The target is a large polyvalent protein-associated domain-containing protein from a Spirochaetales bacterium.

Target sequence: MNIKHKAYIINNSAYLYLLDFEDNYDYTFYTDNYLVMDTGRIAKEQYSFDEALSEVLKKHYLKPENIVALSAEGTQELINHVDDYELVNIL

Starting binder: NEEPPDLTDEEQEKLFEWQQKAANQVAKDIKEKGGLDEEELEELKKEIVEEFKKENPDIDDEVVEKMAERIVENITRNFERIREKRKKKQ

Predicted structure:
């Protein structure tokens, strides 16, 4: 079964990326330049998806109005850009 | 203890903008030097915190310091992960 993922753009610049695993959600915050600002893991035993999203936003002093969901295509483009950034900017 | 105090919309925006600028500065410094040792990382953390507090003295010190530590730790870890990945591949 394919792993589900979902991304959001934050304030038209940065990104939040969530991976939906069997027992947990993994999240990554990226800058507008695809740098990793934070990562974490949230147990599904304690949190629904919406609750997990809310907790991540609170941790970063953000509100639901600060994010807009990306399409499936937009989510894949983010991941492609992150991969390209790492290839180009690794020394 | 209790949750950090709420930020105004302006404070939130400034914190968000600062996070990205700080991340870029940390990444740039690490890349230019091929890594930073513990003392250099502590000095960099202090620099980004001091710059933000200078412009935003009313924001809780714990908020700013915790965020700076998070930024430095995550960027350092990711830089090392990418470098190790490149070494094994090459």
């Amino acid at each position: 079964m394919n792993i589900k993922h979902k991304a959001y753009i934050i304030n038209n610049s940065a990104y939040l990326y969530l991976l939906d695993f069997e027992d947990n959600y993994d999240y990554t915050f990226y800058t507008d330049n695809y740098l990793v600002m934070d990562t974490g893991r949230i147990a599904k035993e304690q949190y629904s998806f919406d609750e997990a999203l809310s907790e991540v936003l609170k941790k970063h002093y953000l509100k639901p109005e600060n994010i807009v969901a990306l399409s499936a295509e937009g989510t894949q483009e983010l991941i492609n850009h992150v991969d390209d950034y790492e290839l180009v900017n690794i020394l | 203890n209790e949750e950090p105090p709420d930020l105004t919309d302006e404070e939130q925006e400034k914190l968000f903008e600062w996070q990205q600028k700080a991340a870029n500065q940390v990444a740039k410094d690490i890349k230019e030097k091929g890594g930073l040792d513990e003392e250099e990382l502590e000095e960099l953390k202090k620099e980004i915190v001091e710059e933000f507090k200078k412009e935003n003295p009313d924001i809780d010190d714990e908020v700013v310091e915790k965020m700076a530590e998070r930024i430095v730790e995550n960027i350092t870890r990711n830089f090392e992960r990418i470098r190790e990945k490149r070494k094994k591949k090459q």

All structures here are modeled, so every effect on binding is a prediction, not a measurement.

## Position 4

What happens if we change the binder's proline 4 to asparagine? Predicted binding stays about level, and the starting design remains the incumbent. Pro4, in the opening loop, rests against target Tyr61, which asparagine only grazes. Binder Gln12 also stops packing on that ring, so these contacts seem dispensable.

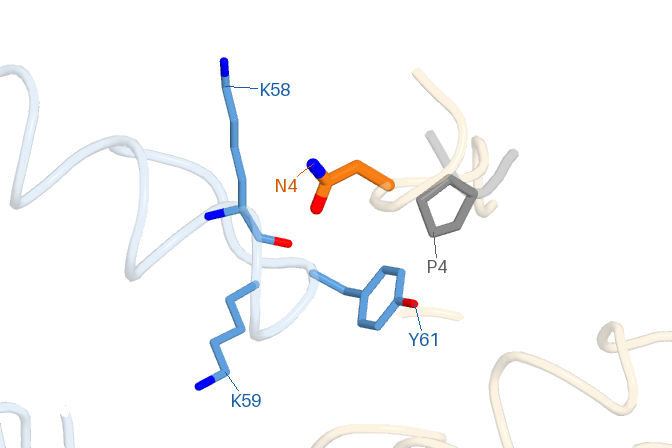
Proline 4 to asparagine near target Lys58, Lys59 and Tyr61, with the old side chain gray, the new orange and target residues blue. Dashes in these pictures mark polar contacts in a single prediction; some don't hold up in repeat predictions, and the text doesn't count them.

## Position 83

How does helix 3 take arginine 83 to proline? The prediction hardly moves, and arginine stays. Its contact with target Leu91 disappears, along with some packing elsewhere, but binder Asn78 gains a hydrogen bond to the backbone of target Val36, perhaps compensating.

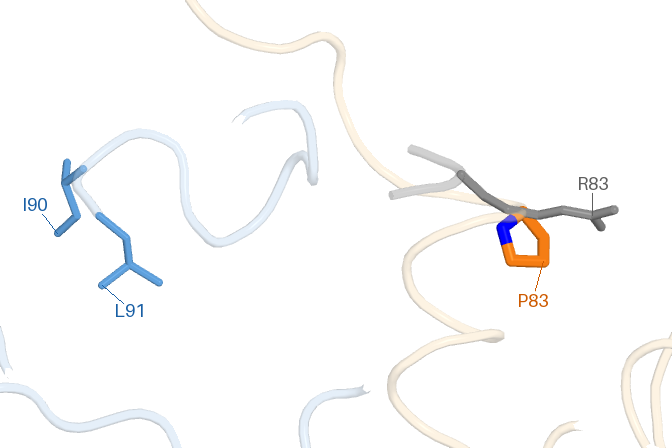
Arginine 83 to proline beside target Ile90 and Leu91.

## Position 81

And arginine 81 to glutamine, in the same helix? This variant ties with the incumbent in the prediction and is set aside. Neutral glutamine gives up arginine's salt bridge to target Glu86, suggesting that the charge pair contributes little overall.

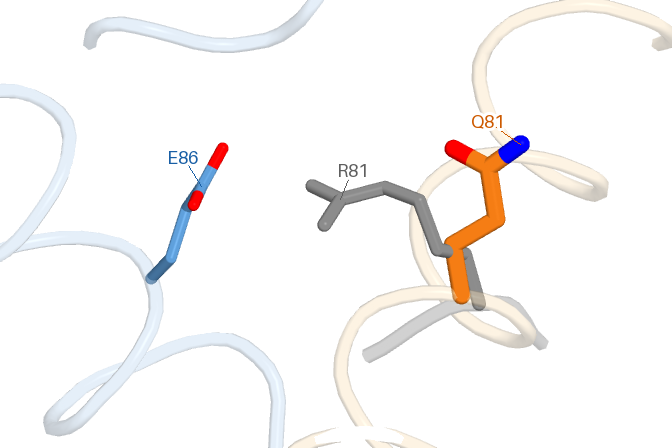
Arginine 81 to glutamine near target Glu86.

## Position 20

What about glutamine 20 to methionine, in helix 1? The variant is a better predicted binder and becomes the incumbent. Glutamine hydrogen-bonded to target Ser13 and the Asp32 backbone. Methionine keeps the packing on target Thr31 and adds Ala14 and Met37. Covering these nonpolar groups probably repays the lost hydrogen bonds, which water could supply to an unbound glutamine anyway.

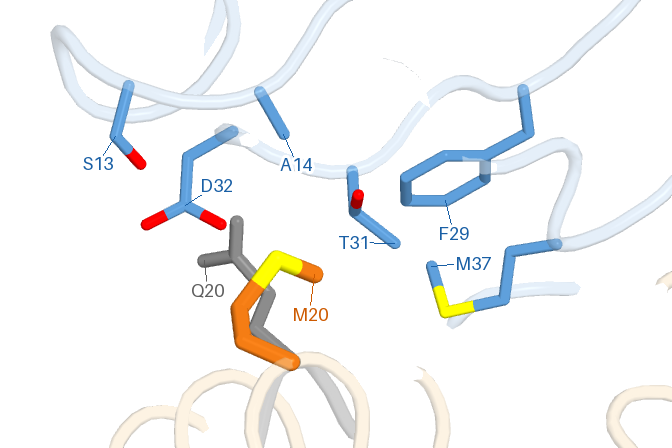
Glutamine 20 to methionine among target Ser13, Ala14, Thr31, Asp32 and Met37.

## Positions 29 and 82

Suppose we combine aspartate 29 to glutamate with isoleucine 82 to valine? The pair is computed to be favorable, and both changes carry forward. Position 29, in helix 1, has no lasting target contact either way. In helix 3, Val82 retains isoleucine's packing on target Glu86 and Ile90 and adds Leu91, while binder Arg83 gains a hydrogen bond to the Ile90 backbone. The smaller side chain may fit more closely, but neither change is tested alone.

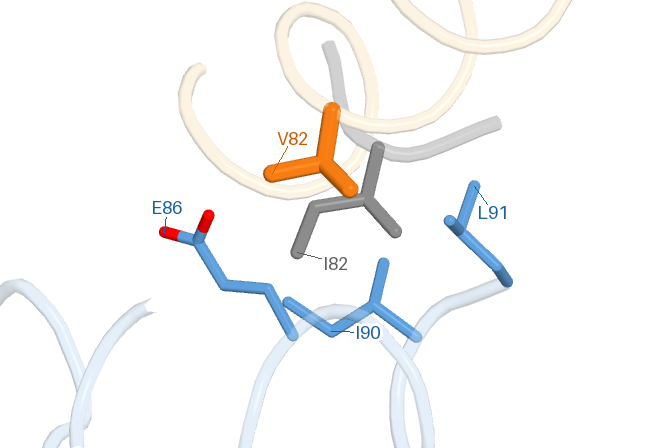
Isoleucine 82 to valine against target Glu86, Ile90 and Leu91.

## Positions 31 and 74

What follows from lysine 31 to serine with asparagine 74 to arginine? The variant is predicted to bind far worse and is dropped. Ser31, in helix 1, loses lysine's contact with target Asn89. Arg74, in helix 3, forms a salt bridge with target Asp38 but sacrifices asparagine's packing and its hydrogen bonds to Met37 and Thr39. The incumbent's new contacts at 82 and 83 also vanish. Arginine may be too bulky here, though either change could be responsible.

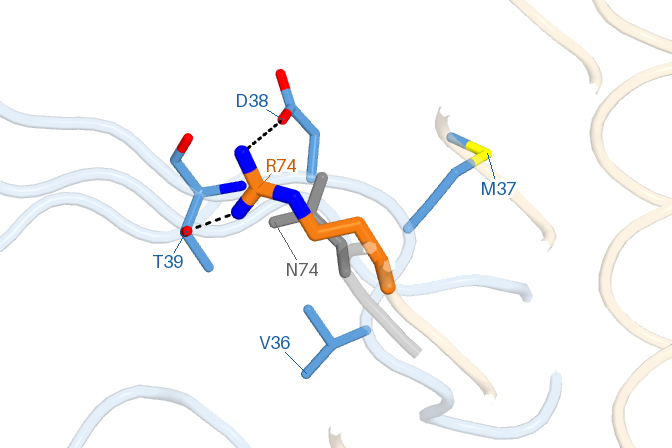
Asparagine 74 to arginine beside target Val36, Met37, Asp38 and Thr39.

## Positions 63 and 78

How do valine 63 to isoleucine and asparagine 78 to arginine fare in helix 3? They come out behind in the prediction, and neither is kept. Ile63 touches target Tyr61 as valine did. Arg78 still packs on target Val36 and adds a salt bridge to Glu86, but binder Arg81 loses its own, and Val82 and Arg83 lose contacts with target Ile90. Arginine may disturb its neighbors, although isoleucine cannot be cleared.

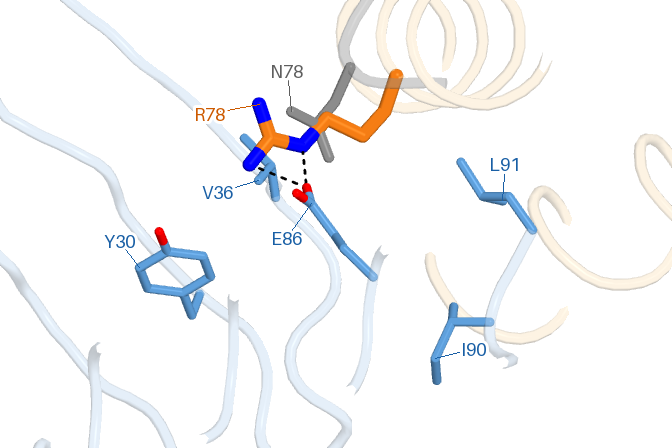
Asparagine 78 to arginine near target Val36, Glu86 and Ile90.

## Position 74

What does asparagine 74 to alanine do alone? Its computed effect is negligible, so the incumbent stands. Alanine still packs on target Met37 but cannot make the side-chain hydrogen bonds of asparagine. Their loss alone therefore seems unlikely to explain the arginine variant's steep decline.

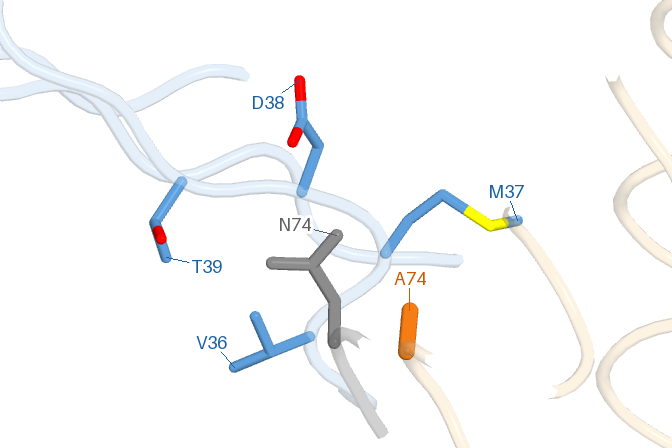
Asparagine 74 to alanine beside target Met37, Asp38 and Thr39.

## Position 4 again

How about proline 4 to leucine? Predicted binding is essentially unchanged, and proline stays. Leucine keeps the contact with target Tyr61 and exchanges Lys58 for Lys59. This loop position appears to accept polar and nonpolar side chains alike.

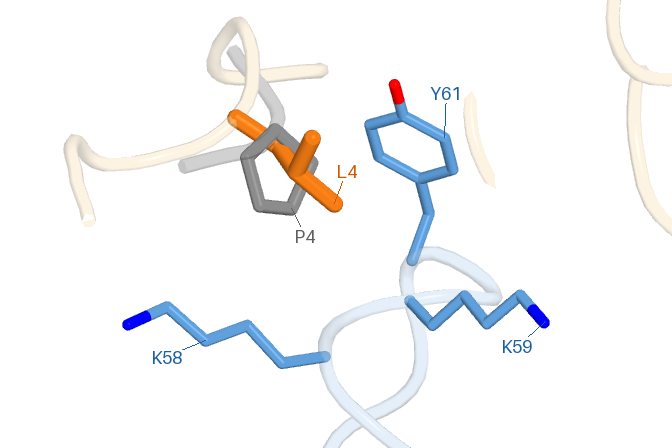
Proline 4 to leucine near target Lys58, Lys59 and Tyr61.

## Positions 74, 78 and 83

What if asparagine 74 to alanine joins asparagine 78 to glutamine and arginine 83 to lysine? Together they are predicted to stabilize the complex, giving a new incumbent. Ala74 packs on target Val36 and Met37, and Lys83 trades target Ile90 for Leu91. Where Asn78 merely touched target Val36, the longer Gln78 hydrogen-bonds to Glu86 and the backbones of Tyr34 and Val36, while packing on Leu35, Val36 and Ile90. An amide both donates and accepts hydrogen bonds, which suits exposed backbone. Glutamine is thus a plausible contributor, but the credit belongs to the combination.

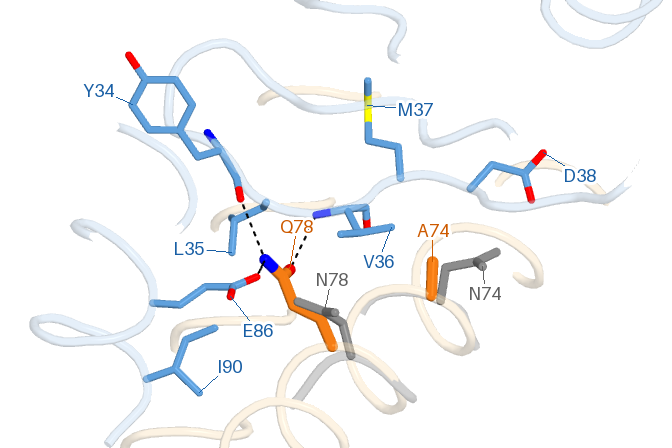
Asparagine 78 to glutamine and asparagine 74 to alanine along target Tyr34 to Asp38, with Glu86 and Ile90.

## Position 9

What comes of aspartate 9 to asparagine, in helix 1? The prediction is level, and aspartate is retained. A hydrogen bond replaces the salt bridge to target Lys63, so the charge appears optional.

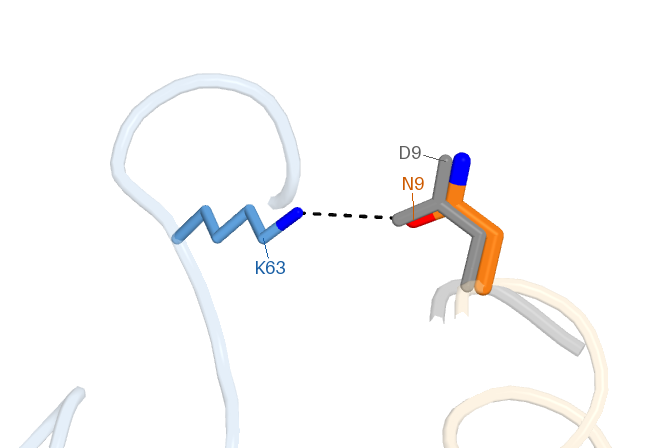
Aspartate 9 to asparagine beside target Lys63.

## Positions 12 and 74

And glutamine 12 to tyrosine with alanine 74 to lysine? This is a poorer predicted binder, so both are discarded. Tyr12, in helix 1, packs on target Tyr61 and Lys63 but loses glutamine's hydrogen bonds to Asn66 and the Tyr61 backbone. Lys74 adds contacts with target Asp38 and Thr39, while binder Lys83 leaves target Leu91. A long, positive residue at 74 again accompanies a decline, though again with a second change.

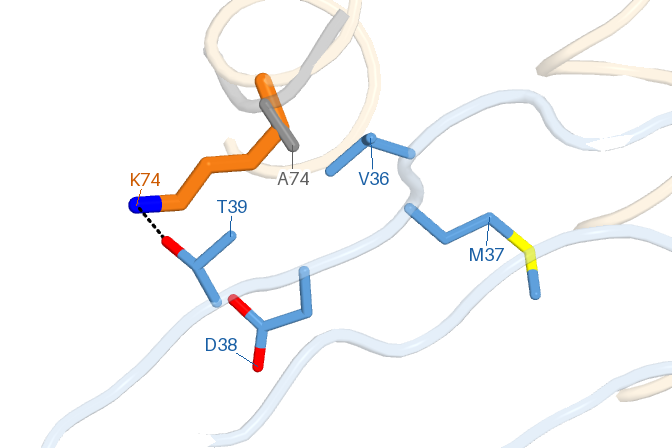
Alanine 74 to lysine beside target Val36, Met37, Asp38 and Thr39.

## Position 24

What does lengthening asparagine 24 to glutamine do in helix 1? The variant is predicted to bind about as well, and is not adopted. The hydrogen bond to target Asn33 gives way to glancing contact with Asp32, Asn33 and Leu35, apparently at little cost.

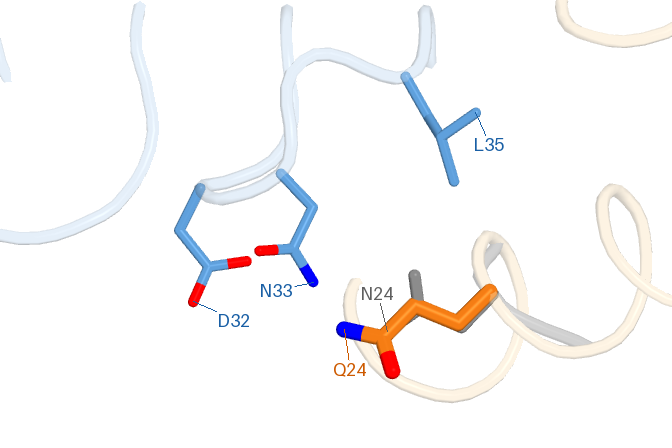
Asparagine 24 to glutamine near target Asp32, Asn33 and Leu35.

## Positions 9 and 66

What if aspartate 9 to asparagine accompanies lysine 66 to histidine? Neither design leads in the prediction, so the incumbent holds. Asn9 again hydrogen-bonds to target Lys63, and position 66, in helix 3, makes no stable contact either way. Binder Arg70 gains a salt bridge to target Asp38 without evident benefit.

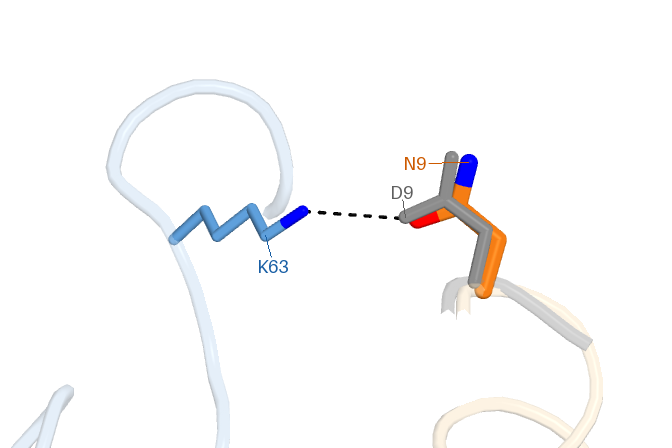
Aspartate 9 to asparagine near target Lys63.

## Positions 9 and 24

How do aspartate 9 to asparagine and asparagine 24 to glutamine combine? The pair is computed to be neutral and is left behind. Each behaves as it did alone: Asn9 bonds to target Lys63, and Gln24 only brushes Asn33 and its neighbors.

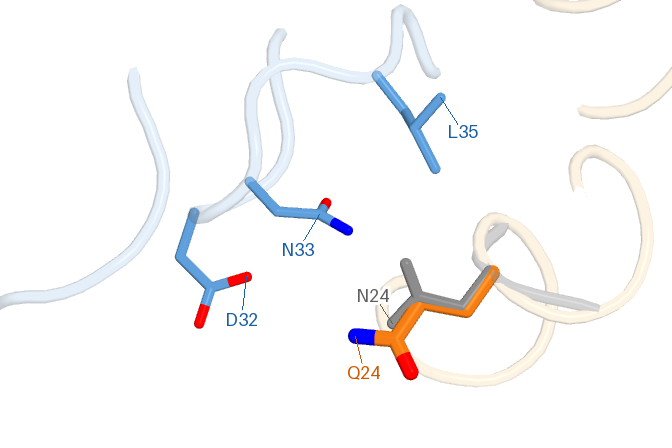
Asparagine 24 to glutamine beside target Asp32, Asn33 and Leu35.

## Positions 9, 13 and 66

Suppose glutamate 13 to leucine joins aspartate 9 to asparagine and lysine 66 to histidine? Predicted binding barely shifts, and none is kept. Position 13, in helix 1, never settles against the target, so leucine seems to have nothing there to cover. Asn9 and His66 behave as before.

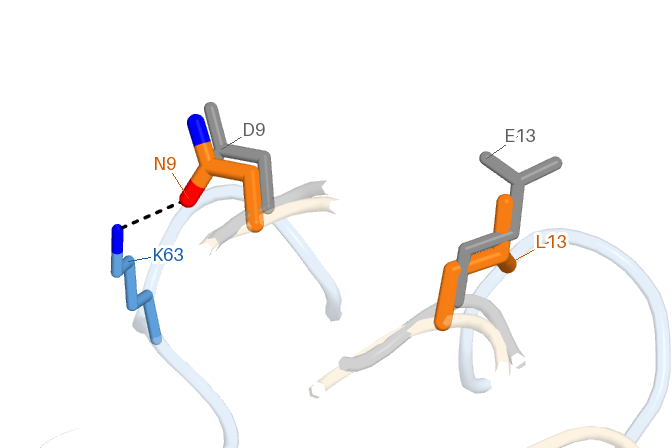
Aspartate 9 to asparagine and glutamate 13 to leucine, with target Lys63.

## Positions 9, 13 and 70

What about aspartate 9 to asparagine, glutamate 13 to leucine and arginine 70 to asparagine? The result is a predicted tie, leaving the incumbent in place. Asn9 only skims target Lys63, and Leu13 stays clear. In helix 3, Asn70 gives up arginine's packing on target Asp38 and Lys59 and its bond to the Lys59 backbone. It also removes a positive charge near Lys59, so the effects may cancel.

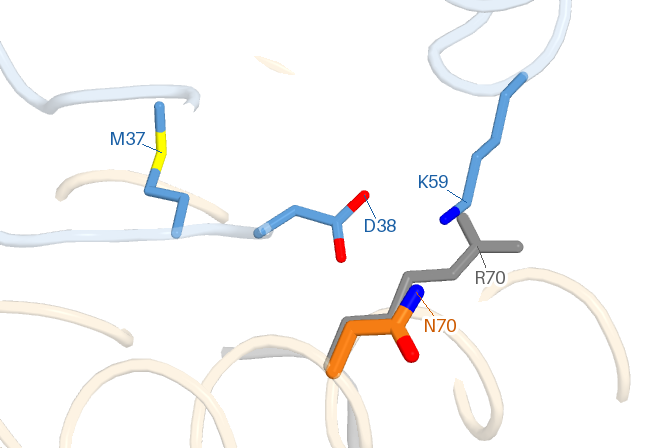
Arginine 70 to asparagine near target Met37, Asp38 and Lys59.

## Positions 67 and 79

How does helix 3 respond to methionine 67 to leucine with phenylalanine 79 to tyrosine? The computed difference is too small to displace the incumbent. Leu67 keeps target Tyr61 but loses His60, and the ring at 79 moves from target Ile90 to Leu91. Similar side chains seem to offer comparable packing.

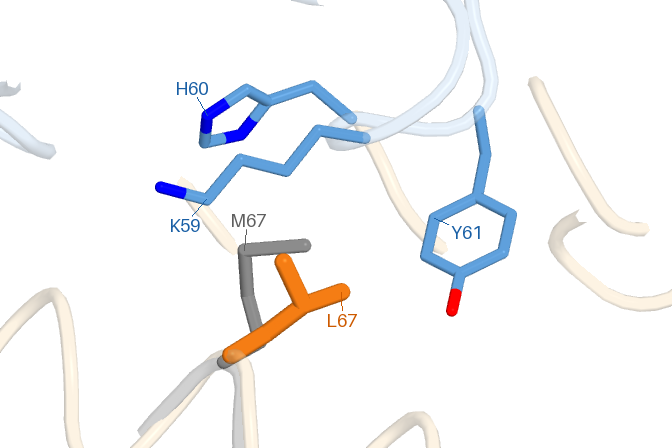
Methionine 67 to leucine beside target Lys59, His60 and Tyr61.

## Positions 12, 23 and 79

What of glutamine 12 to leucine, alanine 23 to serine and phenylalanine 79 to methionine? The variant draws level in the prediction and is not retained. Leu12 packs on target Tyr61 without glutamine's hydrogen bonds, suggesting they are not essential. Ser23, in helix 1, loosens alanine's contact with target Leu35, while flexible Met79 covers both Ile90 and Leu91, possibly offsetting the losses.

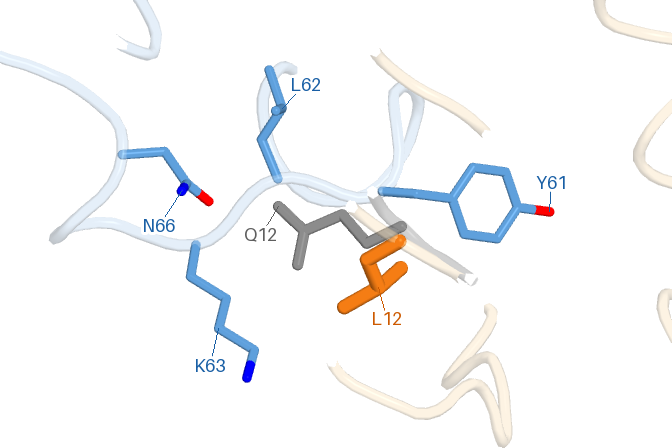
Glutamine 12 to leucine near target Tyr61, Lys63 and Asn66.

## What the target wants

The best design carries Met20, Glu29, Ala74, Gln78, Val82 and Lys83, and is predicted to bind far better than the start.

Its sequence: NEEPPDLTDEEQEKLFEWQMKAANQVAKEIKEKGGLDEEELEELKKEIVEEFKKENPDIDDEVVEKMAERIVEAITRQFERVKEKRKKKQ

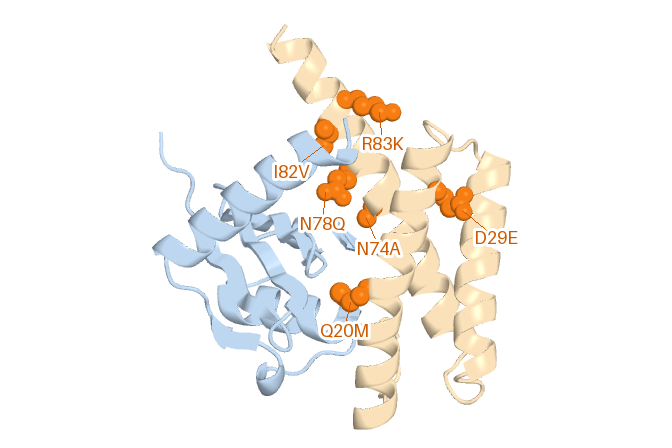
The final complex, with the target pale blue, the binder pale orange and side chains that differ from the start as orange spheres.

The predictions favor nonpolar packing joined to backbone hydrogen bonds. Binder position 20 suits a flexible hydrophobic residue against target Ala14, Thr31 and Met37, alongside binder Phe16. The favored helix 3 combination has a small residue at 74, glutamine at 78 reaching the backbones of target Tyr34 and Val36, and compact valine at 82 against target Ile90 and Leu91. Binder Leu7, Leu15, Val63 and Met67 provide nonpolar cover for target Tyr61.

Binder positions 4, 9, 24 and 81 look tolerant, and salt bridges offer no clear predicted advantage. The changes to be wary of are long, positive side chains at 74 or 78, along with their partners in those variants: serine at 31, tyrosine at 12 and isoleucine at 63.